Side-chain recognition between a minibinder and glutathione peroxidase

The starting design was a 93-residue minibinder that laid two helices against a surface of glutathione peroxidase formed mostly by loops. All structures, and all judgments of whether binding rose, fell or held, were computed rather than measured.

Target sequence: MAIPQNLTTLDGQPLPPDALEGKAVLFVNVASKCGLTPQYSGLVELDQAYSDLVVVGVPCNQFGSQEPGSPEEIKDFTQSKYDVDFTLLEKQDVNGPNRSPLYQFLVGDGPDIAWNFGKFVISRDGEVVARFEPQTAPDDPELKAAVEKALG

Starting binder sequence: SSRLERLLLNKAYDLTLEQYFIAKSFQEKGKTELLEELLADYAKFMDEVDALLDKIEAKDEEDMTKEEYDKHLSDMDKIFSKYKKVVEDYRKR

In silico complex, binder last:
């Protein structure tokens, strides 16, 4: 099983098929109006710390309606407030009957996403190798260990 | 960022984690209606946090009078006293 090939960025463009090839990936469902939104700062640092890691933020409005903005509003907020320069995908559902193909893959038969800032670590071969709950900060040693393992 | 901004955001972060653990419990136990109520109250909480953050950011902290600074602290206490009670009520359910 591999990461779906038809991912769309926040700007509405196809994510190039080779953007994630050979990389470890950290997928994080995100929101702009959540008390956990300051985790963006640590996610930026994490993306910069490992050249073969790609952090991918996935905006989602399902938890308290905390991501109501347009693509432009989300982009402006994340860039101006937190200097986010890693990939954000188009806003999508992570739970329920309209769950995106990406989250069908990530979650599989596992538990639903409980809140904003849930995390999935993907190996270079496209396998889900770890899942972290929202409370796990981006600088958490266990998260970093999973990223390093995913990098090989 | 200012001391007031950092304090407000840190308090919001901590209360969000408290609400998340309750939300996770409701989800695991199939308490769908309580989960929907919690999410709605959380949205109201963050609306109040965002409104106060805007007021704090409207003026550089170095230009605030003691009265203005103390007013922001008082407004924070009111928000968090209110919503800690809301969280405690959900925790009992």
């Amino acid at each position: 099983m591999a990461i779906p090939q038809n991912l769309t960025t926040l700007d509405g463009q196809p994510l190039p098929p080779d953007a994630l090839e050979g990389k470890a990936v950290l997928f994080v469902n995100v929101a702009s109006k959540c008390g956990l939104t300051p985790q963006y700062s640590g996610l930026v640092e994490l993306d910069q710390a490992y050249s073969d890691l790609v952090v991918v933020g996935v905006p989602c409005n399902q938890f308290g309606s905390q991501e109501p903005g347009s693509p432009e509003e989300i982009k402006d907020f994340t860039q101006s407030k937190y200097d986010v320069d890693f990939t954000l995908l188009e806003k999508q559902d992570v739970n329920g009957p309209n769950r995106s193909p990406l989250y069908q893959f990530l979650v599989g038969d596992g538990p639903d996403i409980a809140w904003n800032f849930g995390k999935f670590v993907i190996s270079r071969d496209g396998e889900v190798v770890a899942r972290f709950e929202p409370q796990t900060a981006p600088d958490d040693p266990e998260l970093k260990a999973a990223v390093e393992k995913a990098l090989g | 960022s200012s001391r007031l901004e950092r304090l407000l955001l840190n308090k919001a972060y901590d209360l969000t984690l408290e609400q998340y653990f309750i939300a996770k419990s409701f989800q695991e136990k199939g308490k769908t209606e309580l989960l929907e109520e919690l999410l709605a109250d959380y949205a109201k909480f963050m609306d109040e946090v965002d409104a106060l953050l805007d007021k704090i950011e409207a003026k550089d902290e170095e230009d605030m009078t003691k009265e203005e600074y103390d007013k922001h602290l008082s407004d924070m206490d009111k928000i968090f006293s209110k919503y800690k009670k809301v969280v405690e009520d959900y925790r009992k359910r």

The binder's first helix ran past target Leu36, Trp115 and the loop from Glu133 to Gln135. Its second helix covered target Cys34, Gly35, Phe63 and Gly64 and also reached Trp115. Each trial modified the parent sequence, meaning the best design up to that point.

The first trial, p.Glu5Asp, shortened a first-helix residue that formed a salt bridge with target Lys81. Scoring suggested far poorer predicted binding. No reliable bound arrangement emerged. Since the charge was preserved, the reach of glutamate may have mattered.

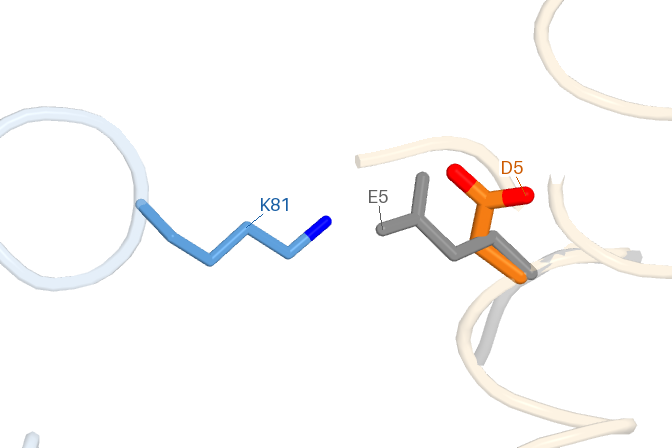
The p.Glu5Asp variant is laid onto the earlier pose, with the old side chain gray, the new one orange and target Lys81 blue. In every panel, a dashed line is a polar contact in that particular model; only those that persist from model to model count as bonds in the text.

On the second helix, p.Asp50Ala removed a carboxylate that grazed target Lys33. Engagement was predicted to remain about steady, and the parent sequence was kept. Alanine made no consistent contact, suggesting that the aspartate had contributed little.

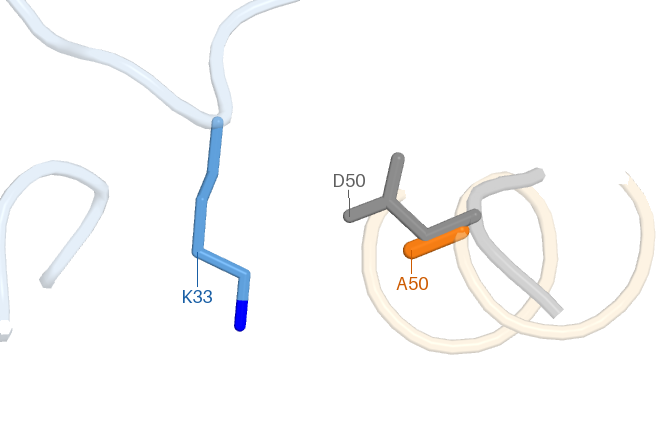
The p.Asp50Ala site is shown with target Lys33.

Mutation p.Tyr42Glu replaced a second-helix tyrosine that lay against target Gln66 and Trp115 and hydrogen-bonded to the Gly35 backbone. The change was computed to reduce affinity and was set aside. Glutamate touched Gly35 and hydrogen-bonded to Gln66 but left Trp115, while binder Thr16 and Leu17 lost contact with target Leu36. New polar contacts apparently could not replace the ring's packing.

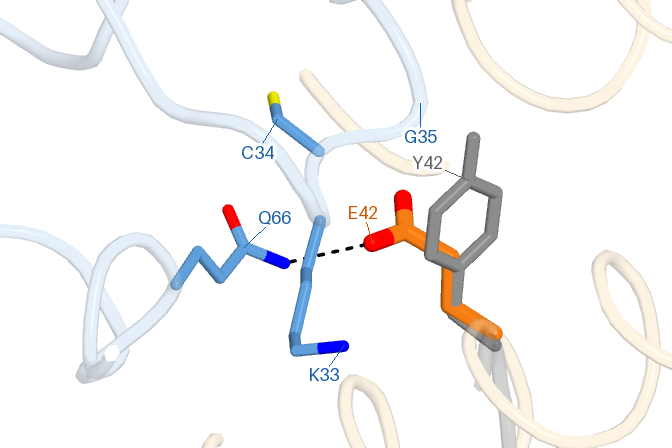
For p.Tyr42Glu, the old binder is laid onto the new pose beside target Lys33, Cys34, Gly35 and Gln66.

Mutation p.Leu17Ile reshaped a first-helix side chain resting against target Leu36 and Gln135. Scoring pointed to better predicted binding, and the variant became the parent sequence. Isoleucine kept both partners, and binder Gln19 now met target Trp115. A small adjustment in the seating of the helix may have helped, although the contacts at position 17 did not explain the gain.

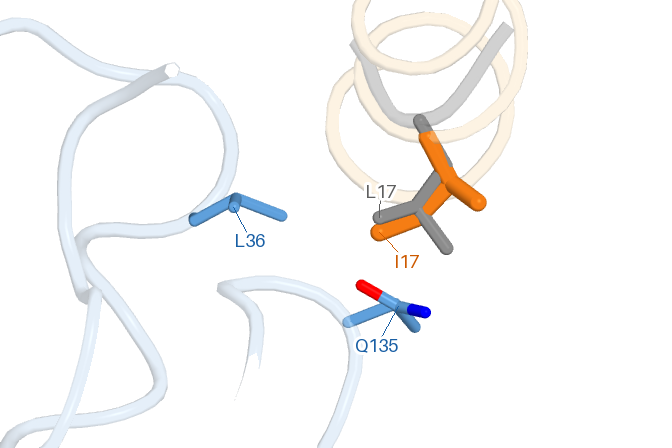
The p.Leu17Ile site is shown with target Leu36 and Gln135.

In the second helix, p.Met46Asn put a short amide in place of a methionine covering target Cys34 and Gly35. Modelled engagement faded sharply, and the mutation was dropped. Asparagine hydrogen-bonded to the backbone of target Lys33, and binder Asp50 formed a salt bridge with that lysine. These additions probably failed to repay the loss of nonpolar cover over the loop.

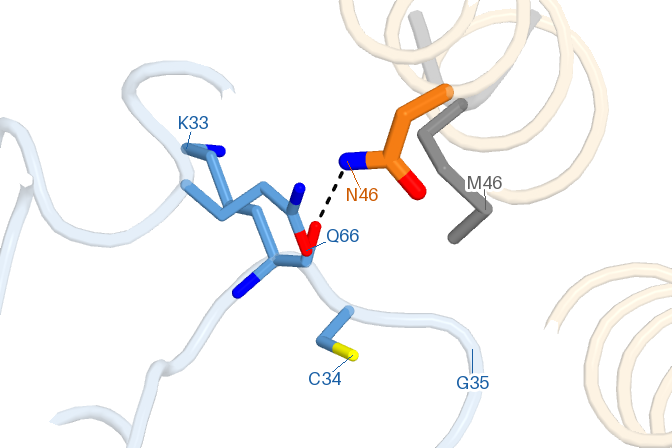
The p.Met46Asn site is shown with target Lys33, Cys34, Gly35 and Gln66.

Mutation p.Ala43Tyr enlarged a second-helix residue that sat against target Gly64. It was predicted to be strongly affinity-reducing and was not retained. The binder could no longer be placed with confidence. Glycine lets a neighboring helix approach closely, so there was probably room for a methyl group but not a ring.

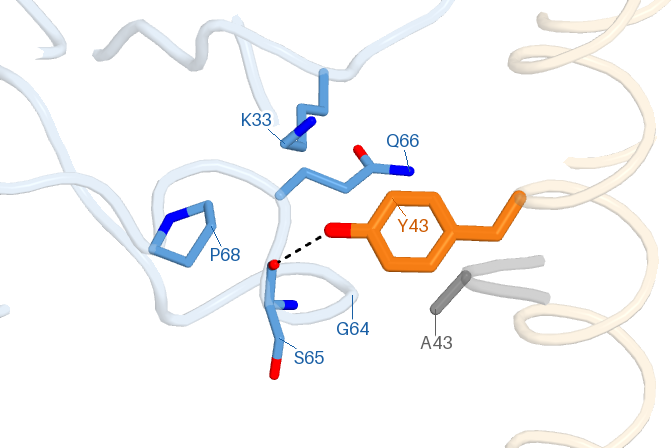
The p.Ala43Tyr site is shown with target Lys33, Gly64, Ser65, Gln66 and Pro68.

One trial paired p.Ile17Phe with p.Gln19Ile on the first helix, where Ile17 touched target Leu36 and Gln135 and Gln19 touched target Trp115. Scoring the pair suggested much poorer predicted binding, so neither was kept. Phe17 retained the same partners, but Ile19 only brushed Trp115, and contacts with target Ala114 and Phe63 were lost elsewhere. The helices may have shifted, although neither mutation could be blamed alone.

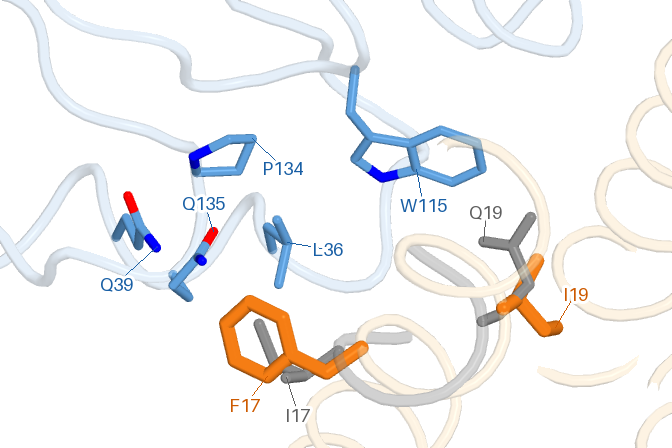
Mutations p.Ile17Phe and p.Gln19Ile are shown with target Leu36, Gln39, Trp115, Pro134 and Gln135.

Mutation p.Ala12Glu added length and charge to a first-helix position in faint contact with target Gly35. Engagement was expected to fall steeply, and the parent sequence stood. Glutamate found no stable partner, and binder Met46 lost its contact with Gly35. An unpaired carboxylate may have been costly so near the target backbone.

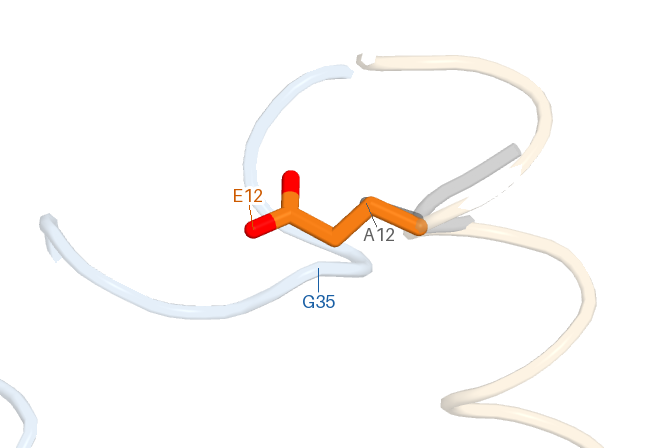
The p.Ala12Glu site is shown with target Gly35.

Mutations p.Thr16Tyr and p.Gln19Met were made together on the first helix. Thr16 had nestled against target Gly35, Leu36 and Trp115, and Gln19 against Trp115. The pair was computed to lower affinity greatly and was discarded. No dependable pose was found. Crowding by tyrosine in the threonine's niche was a plausible cause, but the two effects were not separated.

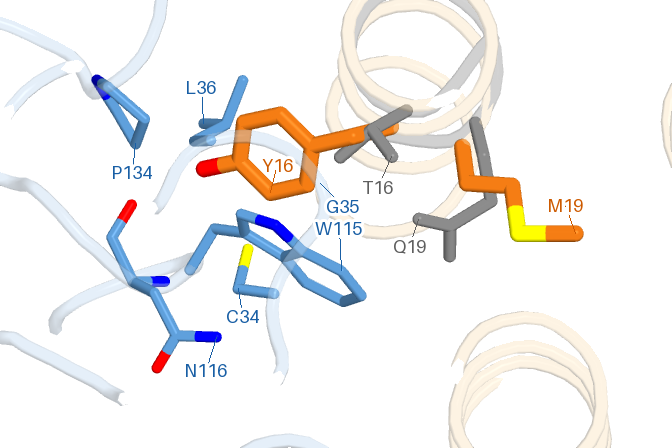
The variant with p.Thr16Tyr and p.Gln19Met is laid onto the earlier pose near target Gly35, Leu36 and Trp115.

Mutation p.Tyr20Gln replaced a first-helix tyrosine that leaned on target Trp115 and Pro134 and hydrogen-bonded to Glu133. Scoring indicated far weaker predicted binding, and tyrosine stayed. The variant's placement was uncertain. Glutamine can form hydrogen bonds, but presumably lacked the broad face needed to span the tryptophan and proline.

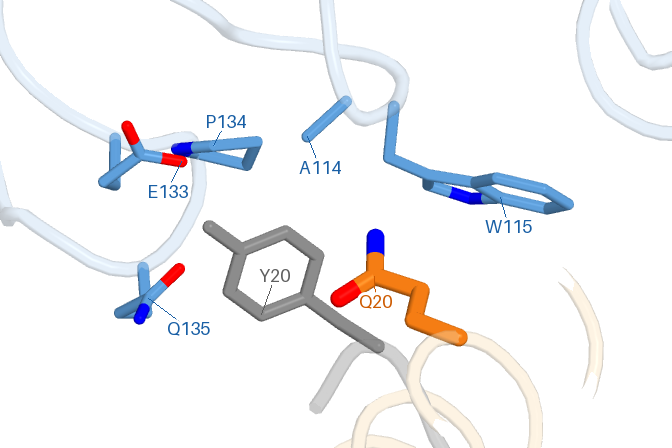
The p.Tyr20Gln site is shown with target Ala114, Trp115, Glu133, Pro134 and Gln135.

At the adjacent position, p.Phe21Ala removed a ring that rested on target Gln135. Modelled engagement held roughly level, leaving the parent sequence in place. Alanine had no lasting contact, and binder Gln19 left target Trp115, while binder Tyr20 settled against target Glu133 and Gln135. The phenyl ring appeared dispensable, perhaps because its neighbor compensated.

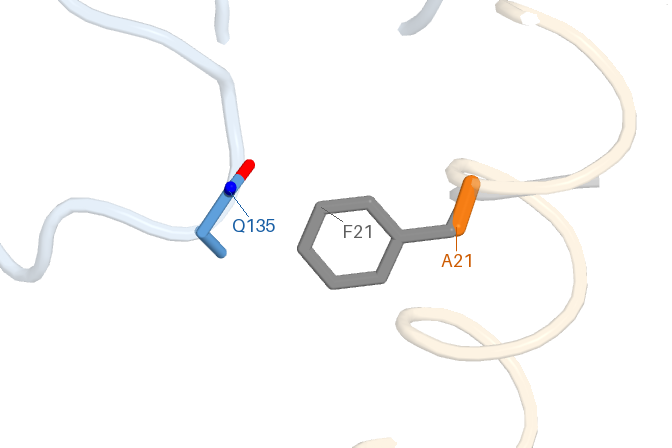
The p.Phe21Ala site is shown with target Gln135.

Farther along the first helix, p.Lys24Gln was combined with p.Gln27His. Both original residues touched target Ala114; Lys24 also formed a salt bridge with target Glu133, and Gln27 a hydrogen bond to the target Ile113 backbone. The combination was predicted to be strongly affinity-reducing and was not adopted. Gln24 still touched Ala114 and His27 lay against target Phe63 and Trp115, but both polar links were gone. Their loss probably mattered, in unknown proportions.

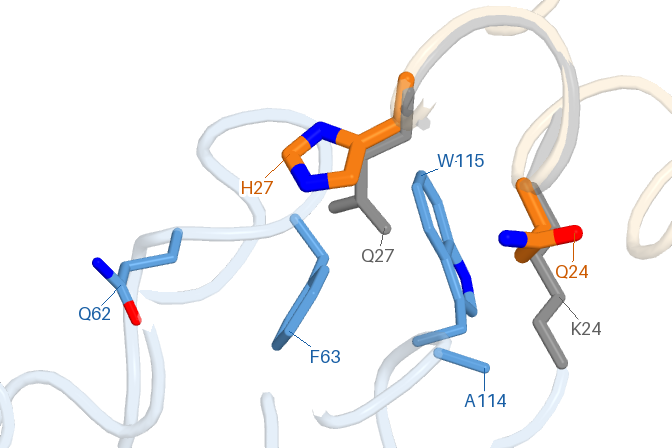
For p.Lys24Gln and p.Gln27His, the old binder is laid onto the new pose beside target Gln62, Phe63, Ala114 and Trp115.

Mutation p.Ile17Met introduced an unbranched chain where isoleucine met target Leu36 and Gln135. Scoring suggested essentially unchanged predicted binding, and isoleucine was retained. Methionine kept both contacts, while binder Tyr20 gained a hydrogen bond to Gln135 and binder Met46 reached target Gln66. Branching near the backbone thus seemed unnecessary at this position.

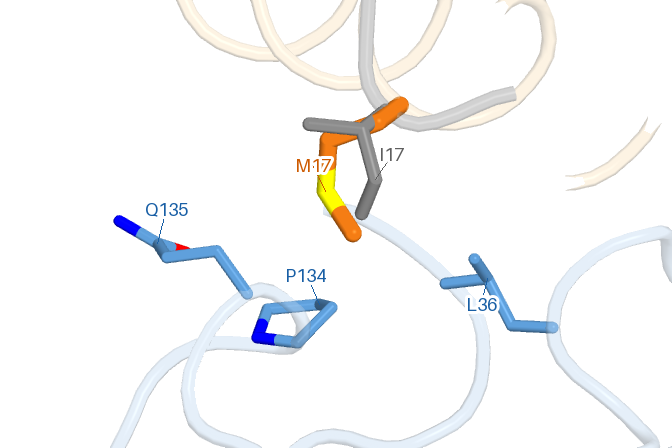
The p.Ile17Met site is shown with target Leu36, Pro134 and Gln135.

On the second helix, p.Leu39Phe altered a residue lodged against target Phe63, Gly64 and Trp115. Engagement was predicted to intensify, and this variant became the parent sequence. Phenylalanine kept those partners, and binder Tyr20 gained packing and a hydrogen bond with target Gln135. A larger, flat side chain probably fitted the aromatic patch more fully.

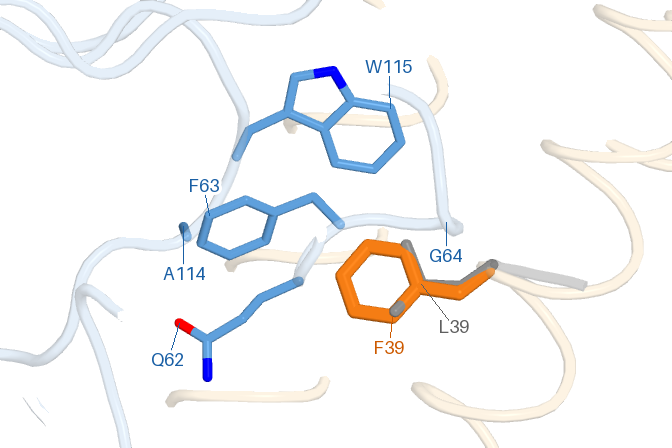
The p.Leu39Phe site is shown with target Gln62, Phe63, Gly64, Ala114 and Trp115.

Another trial joined p.Gln19Trp, at a first-helix contact with target Trp115, to p.Asp50Asn, where the second helix skimmed target Lys33. The pair was computed to enhance affinity, and both were carried forward. Trp19 lay against Trp115, as did binder Leu38, and Asn50 hydrogen-bonded to the Lys33 backbone. Broader cover of the target's indole and the new hydrogen bond may each have helped, but neither mutation was tested alone.

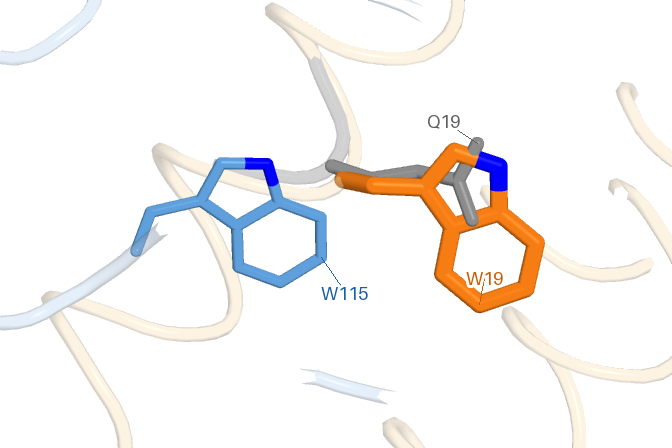
The p.Gln19Trp site is shown with target Trp115.

The best design overall carried p.Leu17Ile, p.Gln19Trp, p.Leu39Phe and p.Asp50Asn. It had a confidently modelled interface and was predicted to bind far better than the starting design.

Final binder sequence: SSRLERLLLNKAYDLTIEWYFIAKSFQEKGKTELLEELFADYAKFMDEVNALLDKIEAKDEEDMTKEEYDKHLSDMDKIFSKYKKVVEDYRKR

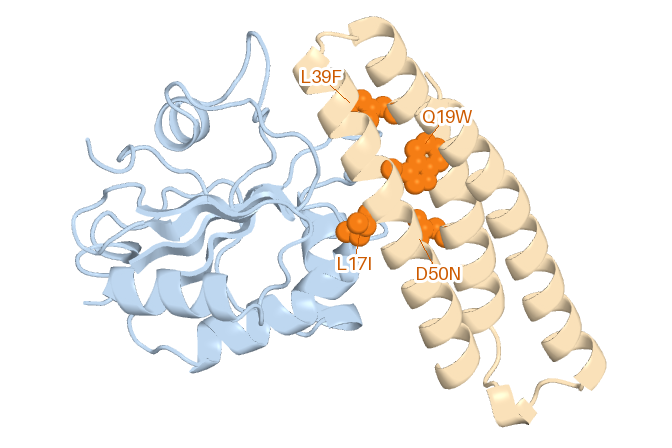
The final complex is shown with the target pale blue, the binder pale orange and the side chains that differ from the start as orange spheres.

The predictions favored a binder that surrounded target Trp115 with aromatic side chains: Tyr20 and Tyr42, which also supplied hydrogen bonds, and Phe39, which extended to target Phe63. Binder Trp19 and Asn50 were favored as a pair. Against target Cys34 to Leu36, the preferred arrangement had a long nonpolar Met46, a compact Thr16, and isoleucine or methionine at position 17. Retaining binder Lys24 and Gln27 together preserved polar links to target Glu133 and Ile113. Glutamate was preferred to aspartate at position 5, although in the final model it was binder Glu57 that paired with target Lys81.

Binder Phe21 and Asp50 could each be trimmed to alanine with little computed effect. The predictions argued against a bulky ring at position 43, an acidic side chain at position 12, and the exchange of broad packing surfaces at positions 20, 42 or 46 for smaller polar groups, even where those groups made new hydrogen bonds.